# A nanobody against a Pseudonocardia SsgA protein

The site on this target, an SsgA family sporulation and cell division regulator from Pseudonocardia, poses a problem of mixed chemistry. Its strands set aromatic and aliphatic side chains right beside amides and charges of both signs. A binder has to cover the greasy parts without stranding the polar groups next to them. Every structure and every outcome here comes from a prediction model, and no binding is measured by experiment.

The target sequence: MTENTKTDSVQQDMFAVLHGQETPLLTRWTYRADDPFAVMMSIARPSGRWIDWLISRDLVDEGLTAPAGIGDVRLTPFTDDEFDVLEVKIGDDEGFASLEFDRDLIERFLDATYEIVAAGAESTVIDVEAEIEKITNSCAG

The starting nanobody: QVQLVESGGGLVQAGGSLRLSCAASGFTFDDSVMYWYRQAPGKEREWVAAIQKPRNLTEYADSVKGRFTISRDNAKNTVYLQMNSLKPEDTAVYYCYVKWNGEYWGQGTQVTVSA

Co-folded model of the target and the binder:
């Protein structure tokens, strides 16, 4: 698409609840068409800095209906006292933080991302033609 | 067409109270975090408070905790900021803001707190 008839990114703010905490954490979820396989979850720290986590869009989508992920990012859907929740565990070999999100809000964020790049269409928007043209022009001299 | 319209600003003496309103249209409140920001003369725009309807989550800037309360009426598509124990330092233009499929700001409402 050579003209801007659609936005090329989506950002949506969502509160997360850290398990057992009274004060919610502000997070910002970002999707960009130029990185179509991933979403970024940014967590606001008390210091005012953000911590960014790249998460596969497909992984988040799988996590809405069944546990997904076995590494540094693990997602588990559940229902807690009538609230549909997506638990996002993030961490490393020293420990995990468990963040709880409203599952409907995550689903709406994903729906907005699919309006930009549909599920299964990710490879068609990574500018494959430009990458091929770079290789072709370089070789042709 | 997302629209945000603030109202309720005015002149008040220190220690007084005001309630700001932000009427929203063109999107569904239930889907978003709604914010209040403020900008004092000569300063950067700063975050004041935020609210998310699912689970009624709220958060405040340290400078206003205990004095300001954010709330929402989803039937009226309206967010409120109840400001109590106002100080001259609270003098600013107050803006309603939402980040949902884009960034949207209201035009602002002036709050002036006299000593």
């Amino acid at each position: 698409m050579t003209e801007n008839t659609k936005t090329d990114s989506v950002q949506q703010d969502m509160f997360a609840v850290l398990h057992g905490q009274e004060t919610p954490l502000l997070t910002r979820w970002t999707y960009r068409a130029d990185d179509p396989f991933a979403v970024m979850m940014s967590i606001a720290r008390p210091s005012g800095r953000w911590i960014d986590w790249l998460i596969s869009r497909d992984l988040v989508d799988e996590g809405l209906t069944a546990p997904a992920g076995i590494g540094d990012v693990r997602l588990t859907p559940f229902t807690d006292d009538e609230f549909d929740v997506l638990e996002v565990k993030i961490g490393d070999d020293e420990g995990f933080a468990s963040l709880e999100f409203d599952r409907d809000l995550i689903e709406r964020f994903l729906d907005a991302t699919y309006e930009i790049v549909a599920a299964g269409a990710e490879s068609t928007v990574i500018d494959v033609e430009a990458e091929i043209e770079k290789i072709t022009n370089s070789c042709a001299g | 067409q997302v629209q945000l319209v603030e109202s309720g600003g005015g002149l008040v003496q220190a220690g007084g109270s005001l309630r700001l309103s932000c009427a929203a249209s063109g999107f569904t409140f239930d889907d978003s975090v709604m914010y209040w920001y403020r900008q004092a003369p000569g300063k950067e725009r700063e975050w004041v408070a935020a609210i998310q309807k699912p689970r009624n989550l709220t958060e405040y800037a340290d400078s206003v905790k205990g004095r300001f309360t954010i709330s929402r009426d989803n039937a009226k598509n309206t967010v409120y900021l109840q400001m109590n124990s106002l100080k001259p330092e609270d003098t600013a233009v107050y803006y309603c803001y939402v980040k949902w499929n884009g960034e949207y700001w209201g035009q602002g409402t002036q709050v002036t707190v006299s000593a």

Residues are numbered sequentially along each chain, with no antibody numbering scheme. Each round makes one or more swaps in the reference, the best design up to that point, and is ranked against it.

At the start, the binder's A50, Q52, L57 and E59, all in CDR2, gather around target F15, while binder P54 and R55 reach toward target D102 and F83. In CDR1, binder D31 pairs with target R108, and binder V33 and Y35 meet target D13. From CDR3, binder K99 lies among target Q11, D13 and R28.

## CDR2 and the neighbouring CDR1

Round 1 makes L57N in CDR2, and the design ranks lower. The leucine lies against target F15, V17 and P24, a nonpolar patch, and with asparagine the model cannot place the binder reliably. An amide of similar size probably pays to shed its water there and gets little in return.

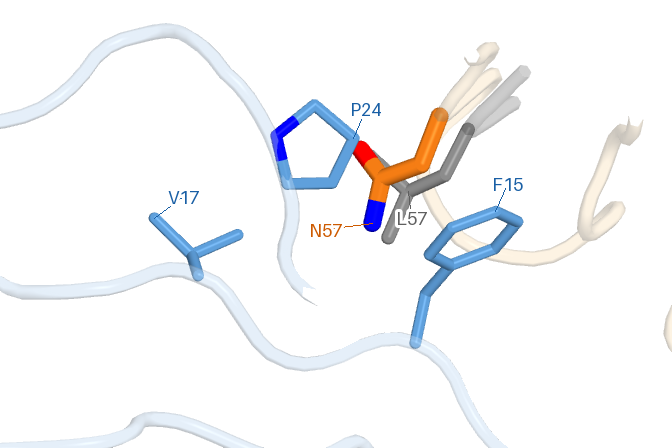
The L57N swap beside target F15, V17 and P24, with the old side chain in gray, the new one in orange and target residues in blue. Here and below, any dashes link polar atoms that lie close in one sampled model; some don't hold up in repeat predictions, and the text doesn't count them.

Round 2 combines Y35D in CDR1 with R55L in CDR2, and it too ranks lower. The tyrosine hydrogen-bonds to target D13, and the arginine rests on target F83 while forming a salt bridge with target E100. The variant has no dependable binding mode. An aspartate facing D13 could be repulsive, but the two swaps cannot be judged separately.

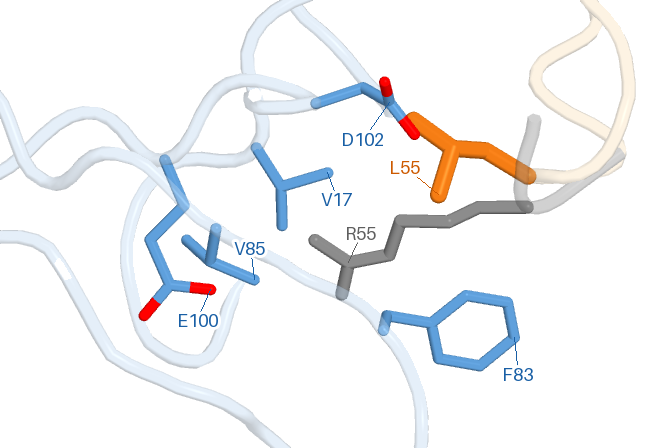
R55L, laid onto the earlier design's pose, near target F83, E100 and D102.

In round 3, D30E in CDR1 accompanies R55L, and the pair ranks below the reference. Binder D30 only grazes target L105, so it has little contact to lose, and again the placement is uncertain. Suspicion falls on the shared R55L, although it is never tested alone.

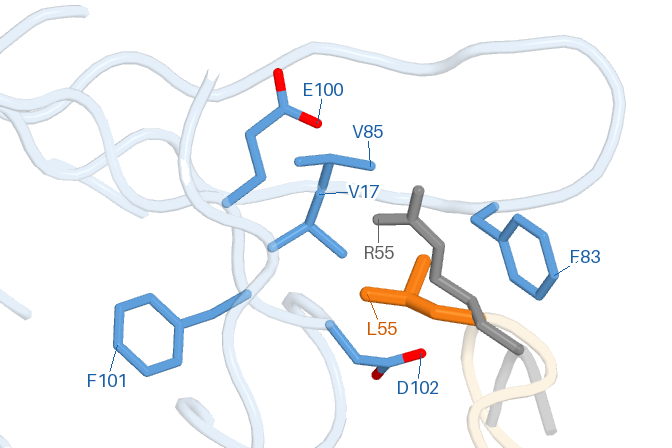
R55L among target F83, E100, F101 and D102.

Round 4, V33S in CDR1, ranks lower. The valine sits against target D13 and M14, whereas the serine variant finds no clear seat on the target. Serine is smaller and polar, and likely leaves this stretch of strand poorly covered.

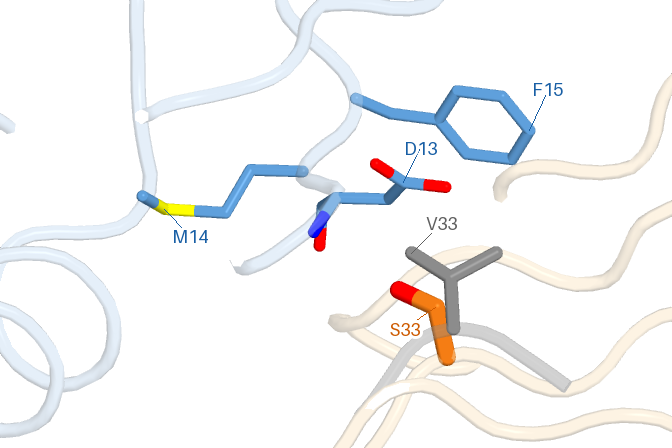
V33S, laid onto the earlier design's pose, beside target D13, M14 and F15.

## The surface around target F83

R55A, in round 5, ranks lower as well. Alanine can supply neither the arginine's contact with target F83 nor its salt bridge to target E100, and no trustworthy complex emerges. Either length or charge could be the missing ingredient.

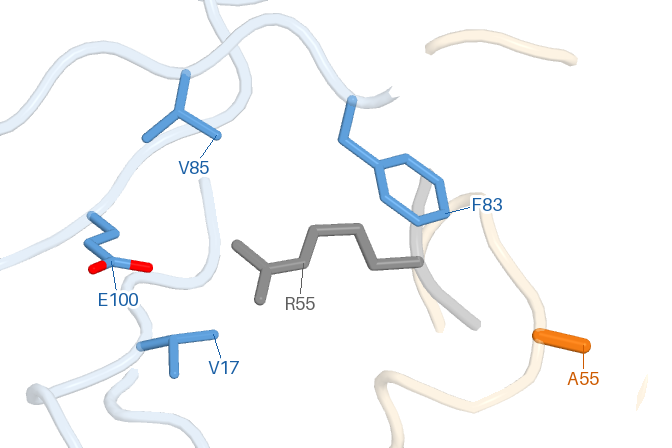
R55A, laid onto the earlier design's pose, with target V17, F83, V85 and E100.

Round 6 tries R55N and also ranks lower, with the binder's position unresolved. Asparagine can make hydrogen bonds, but it is short and offers little nonpolar surface to target F83. Polarity alone apparently does not replace the arginine. The starting design is still the reference.

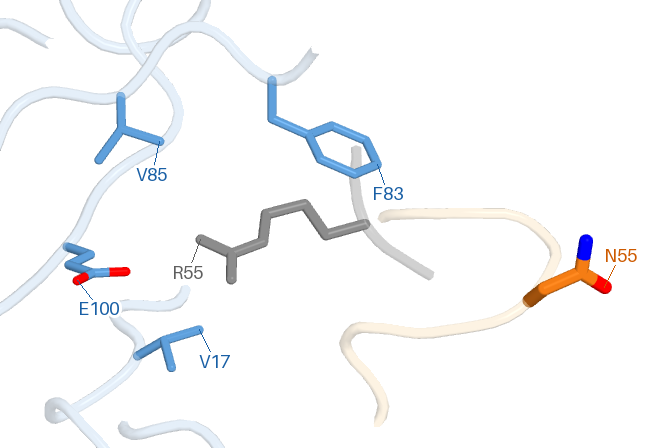
R55N, laid onto the earlier design's pose, facing target F83 and E100.

Round 7 pairs R55M with W100R in CDR3, ranks far higher and becomes the reference. The methionine gives up the salt bridge but keeps target F83 and adds target F101 and D102. Binder R100, like the tryptophan before it, only skims the target, now at Q11 and Q12. Elsewhere, binder N101 gains hydrogen bonds to the backbone of target Q11, including one from its own main chain. Binder V33 picks up target F15 as binder E59 lets it go.

Neither swap can take sole credit, but a positive charge at binder position 55 is dispensable in this setting. Arginine and methionine share a long, flexible, unbranched stem, which may reach a surface that alanine, asparagine and the branched leucine fit poorly.

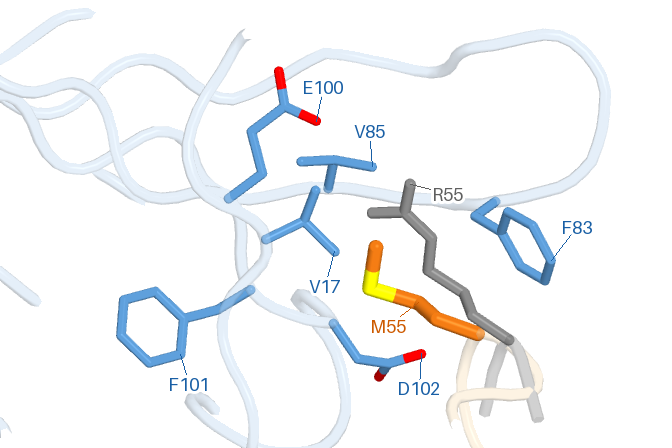
R55M with target F83, E100, F101 and D102.

## The helix and the F15 patch

Round 8 brings D31N and Y35T, both in CDR1, and ranks far lower. N31 still touches target L105 and R108 and makes a backbone hydrogen bond to target Q12, but the salt bridge with R108 is gone. T35 has no lasting contact where the tyrosine reached target D13. Losing either interaction, or both, could account for the drop.

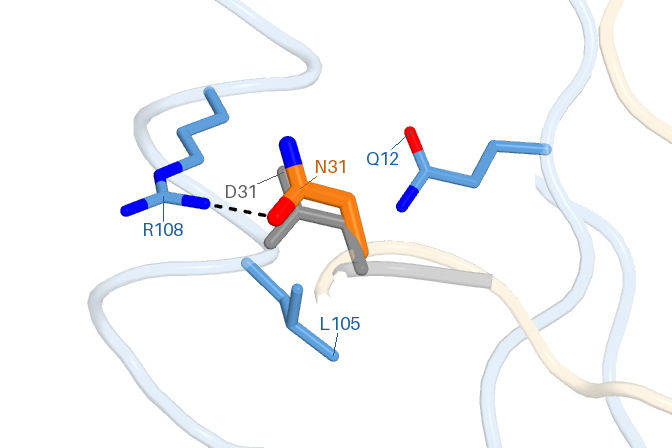
D31N beside target Q12, L105 and R108.

P54L in CDR2, the swap of round 9, falls far below the reference. The proline nestles against target D102 and L105, and with leucine the model no longer settles on a complex. Proline is compact and restrains its loop, so leucine may crowd the start of the target helix, loosen CDR2, or both.

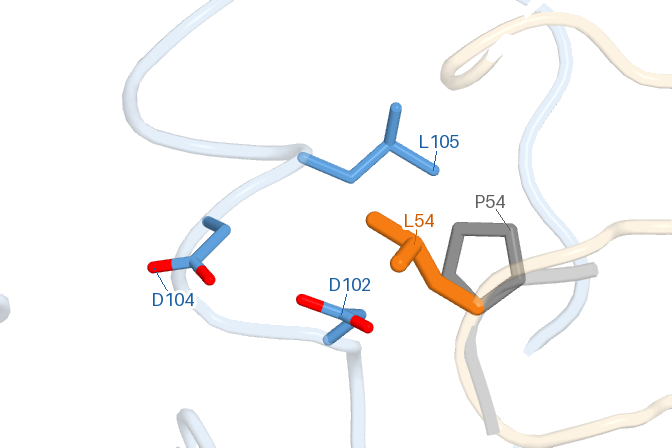
P54L near target D102, D104 and L105.

Round 10 makes A50T and T58I in CDR2, and the result ranks far lower. The alanine's methyl group meets target F15, while binder T58 just brushes target P24. The variant's placement is unreliable. A branched threonine may not fit where the alanine does, though the isoleucine could also contribute.

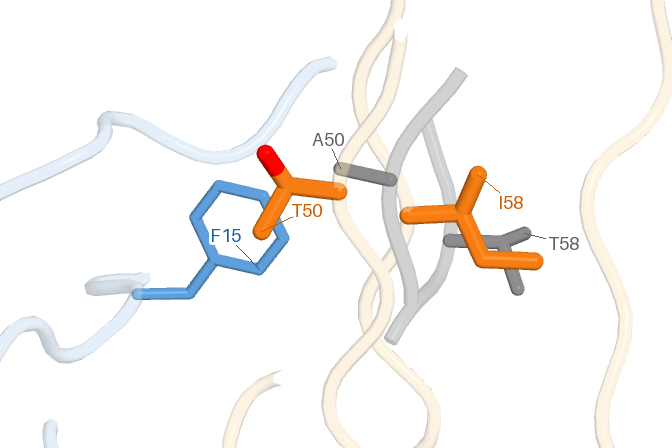
A50T and T58I, shown with target F15.

In round 11, T58L alone ranks higher and is carried forward. The leucine is as marginal to target P24 as the threonine was, and the one new interaction is a distant hydrogen bond from binder R100 to target Q12. The local contacts do not explain the gain, which may be indirect.

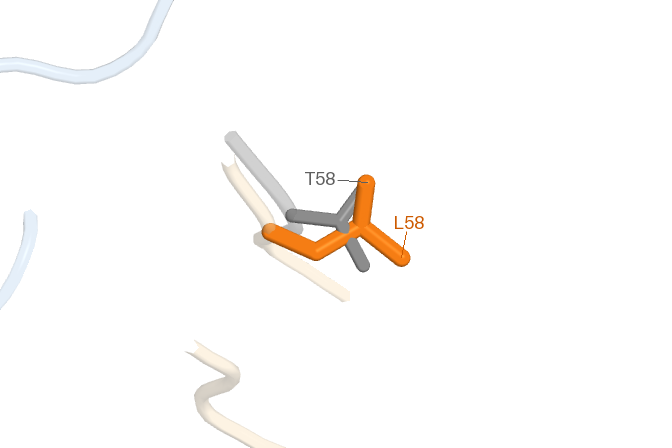
T58L, with no target residue close enough to be drawn.

Round 12 combines V33I in CDR1 with E59Y in CDR2 and ranks far lower. Isoleucine touches the same target residues as valine: D13, M14 and F15. The tyrosine extends the glutamate's contact with target T23 to F15 and P24. Yet binder L57 loses target P24, and binder N101 loses its main-chain bond to target Q11. Added bulk at one or both positions seems to shift the binder, so a local gain in contact costs interactions elsewhere.

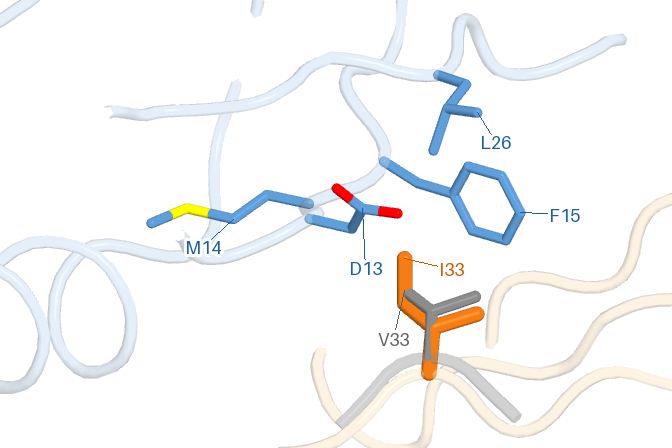
V33I against target D13, M14, F15 and L26.

## CDR3 along the Q11 strand, and the rim of CDR2

Round 13 makes R100S in the binder's CDR3, which ranks lower. Serine keeps no stable contact in place of the arginine's hydrogen bond to target Q12, and neighbouring binder N101 loses its main-chain bond to target Q11. The arginine may help hold the loop against the strand.

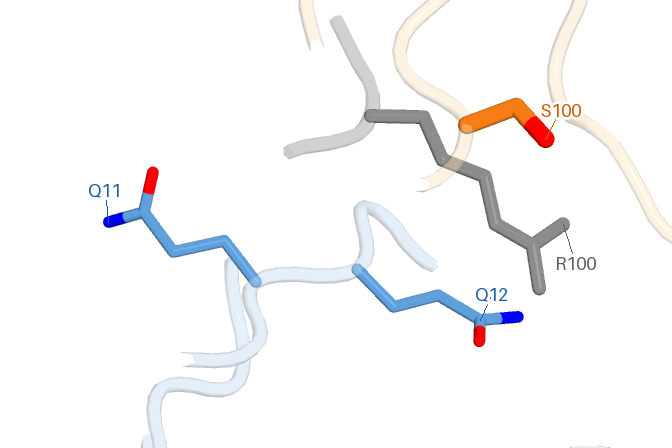
Binder R100S beside target Q11 and Q12.

With A50T and the CDR3 swap N101E, round 14 ranks far lower. Binder A50 adjoins target F15 and binder N101 bonds to the backbone of target Q11, but the variant cannot be placed with any assurance. Glutamate lacks the side-chain hydrogen-bond donor that asparagine offers. A50T has now appeared in two large drops, which makes it suspect without isolating it.

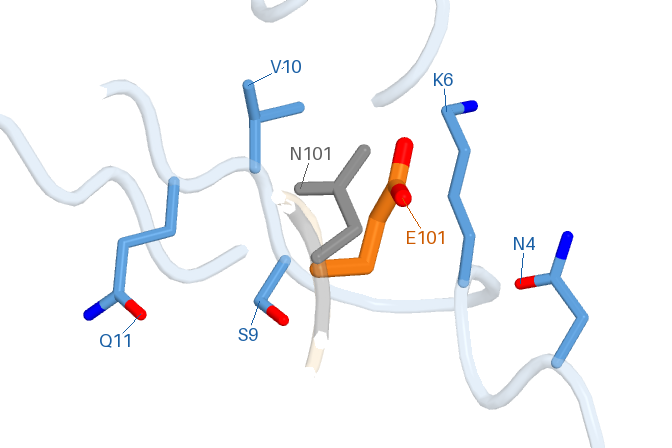
Binder N101E near target S9, V10 and Q11.

Round 15, K99N in CDR3, ranks higher and gives a new reference. The lysine hydrogen-bonds to target Q11 but holds its positive charge close to target R28. Asparagine keeps the bond to Q11, adds one to target D13 and still lies against R28. Binder Y97 now hydrogen-bonds to R28 and binder E59 reaches target P24, although binder R100 loses its bond to target Q12. A neutral amide probably suits this spot because it can engage the acid without repelling the arginine.

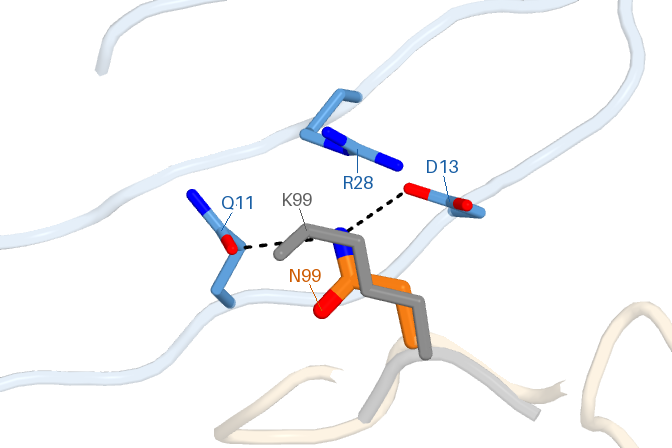
K99N among target Q11, D13 and R28.

In round 16, the binder takes R100Q and N101S and ranks lower. Glutamine makes only glancing contact with target Q11 and Q12, where the arginine rested on Q12. Serine preserves the hydrogen bonds to the Q11 backbone, while binder V33 slips off target F15. The weaker contact at binder position 100 is a plausible cause, in line with round 13, but the swaps are not separated.

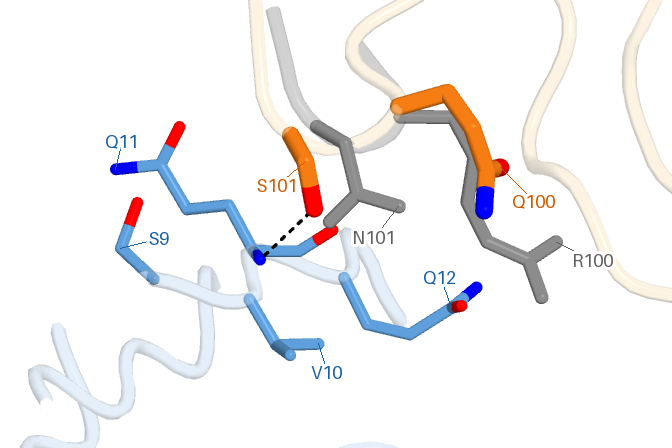
Binder R100Q and N101S along target S9, V10, Q11 and Q12.

Round 17 makes L58E in CDR2 and ranks about level, so the reference keeps its leucine. Leucine skims target F15 and P24, glutamate skims only P24, and binder E59 regains F15. That an acid does about as well as leucine suggests the gain in round 11 is not a matter of hydrophobic contact.

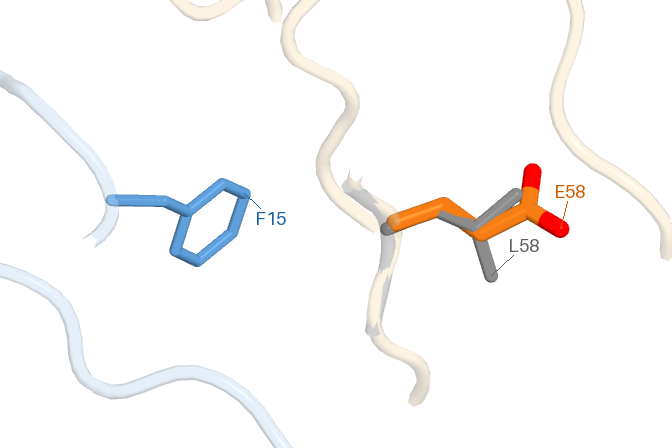
L58E, shown with target F15.

## What the target asks of a binder

The best design is that of round 15, carrying R55M, T58L, K99N and W100R. It ranks far higher than the start, and its interface is predicted with confidence.

Its sequence: QVQLVESGGGLVQAGGSLRLSCAASGFTFDDSVMYWYRQAPGKEREWVAAIQKPMNLLEYADSVKGRFTISRDNAKNTVYLQMNSLKPEDTAVYYCYVNRNGEYWGQGTQVTVSA

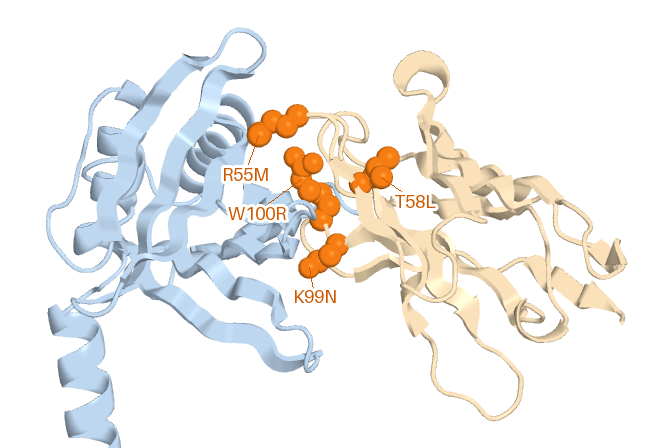
The whole final complex, with the target in pale blue, the binder in pale orange and side chains that differ from the start as orange spheres.

The predictions favor a closely fitted, largely nonpolar centre. Binder V33, A50 and L57 surround target F15, Q52 bonds to its backbone, and P54 sits against target D102 and L105. At binder position 55, a long, flexible side chain appears to suit the surface by target F83, with methionine in the best design.

Around that centre, the predictions favor matched polar partners: binder D31 for target R108, binder Y35 for target D13, and a neutral amide at binder 99 among target Q11, D13 and R28. Arginine is the preferred residue tried at binder 100, beside target Q12, and binder N101 holds the backbone of target Q11. Binder position 58 lies at the rim and accepts leucine or glutamate.

The clearest things to avoid, on these predictions, are small or polar replacements at binder 33, 55 and 57, leucine in place of P54, serine at binder 100, and a positive charge next to target R28. Extra bulk at binder 33, 50 or 59 and the loss of D31 or Y35 also look risky, though that evidence comes only from paired swaps.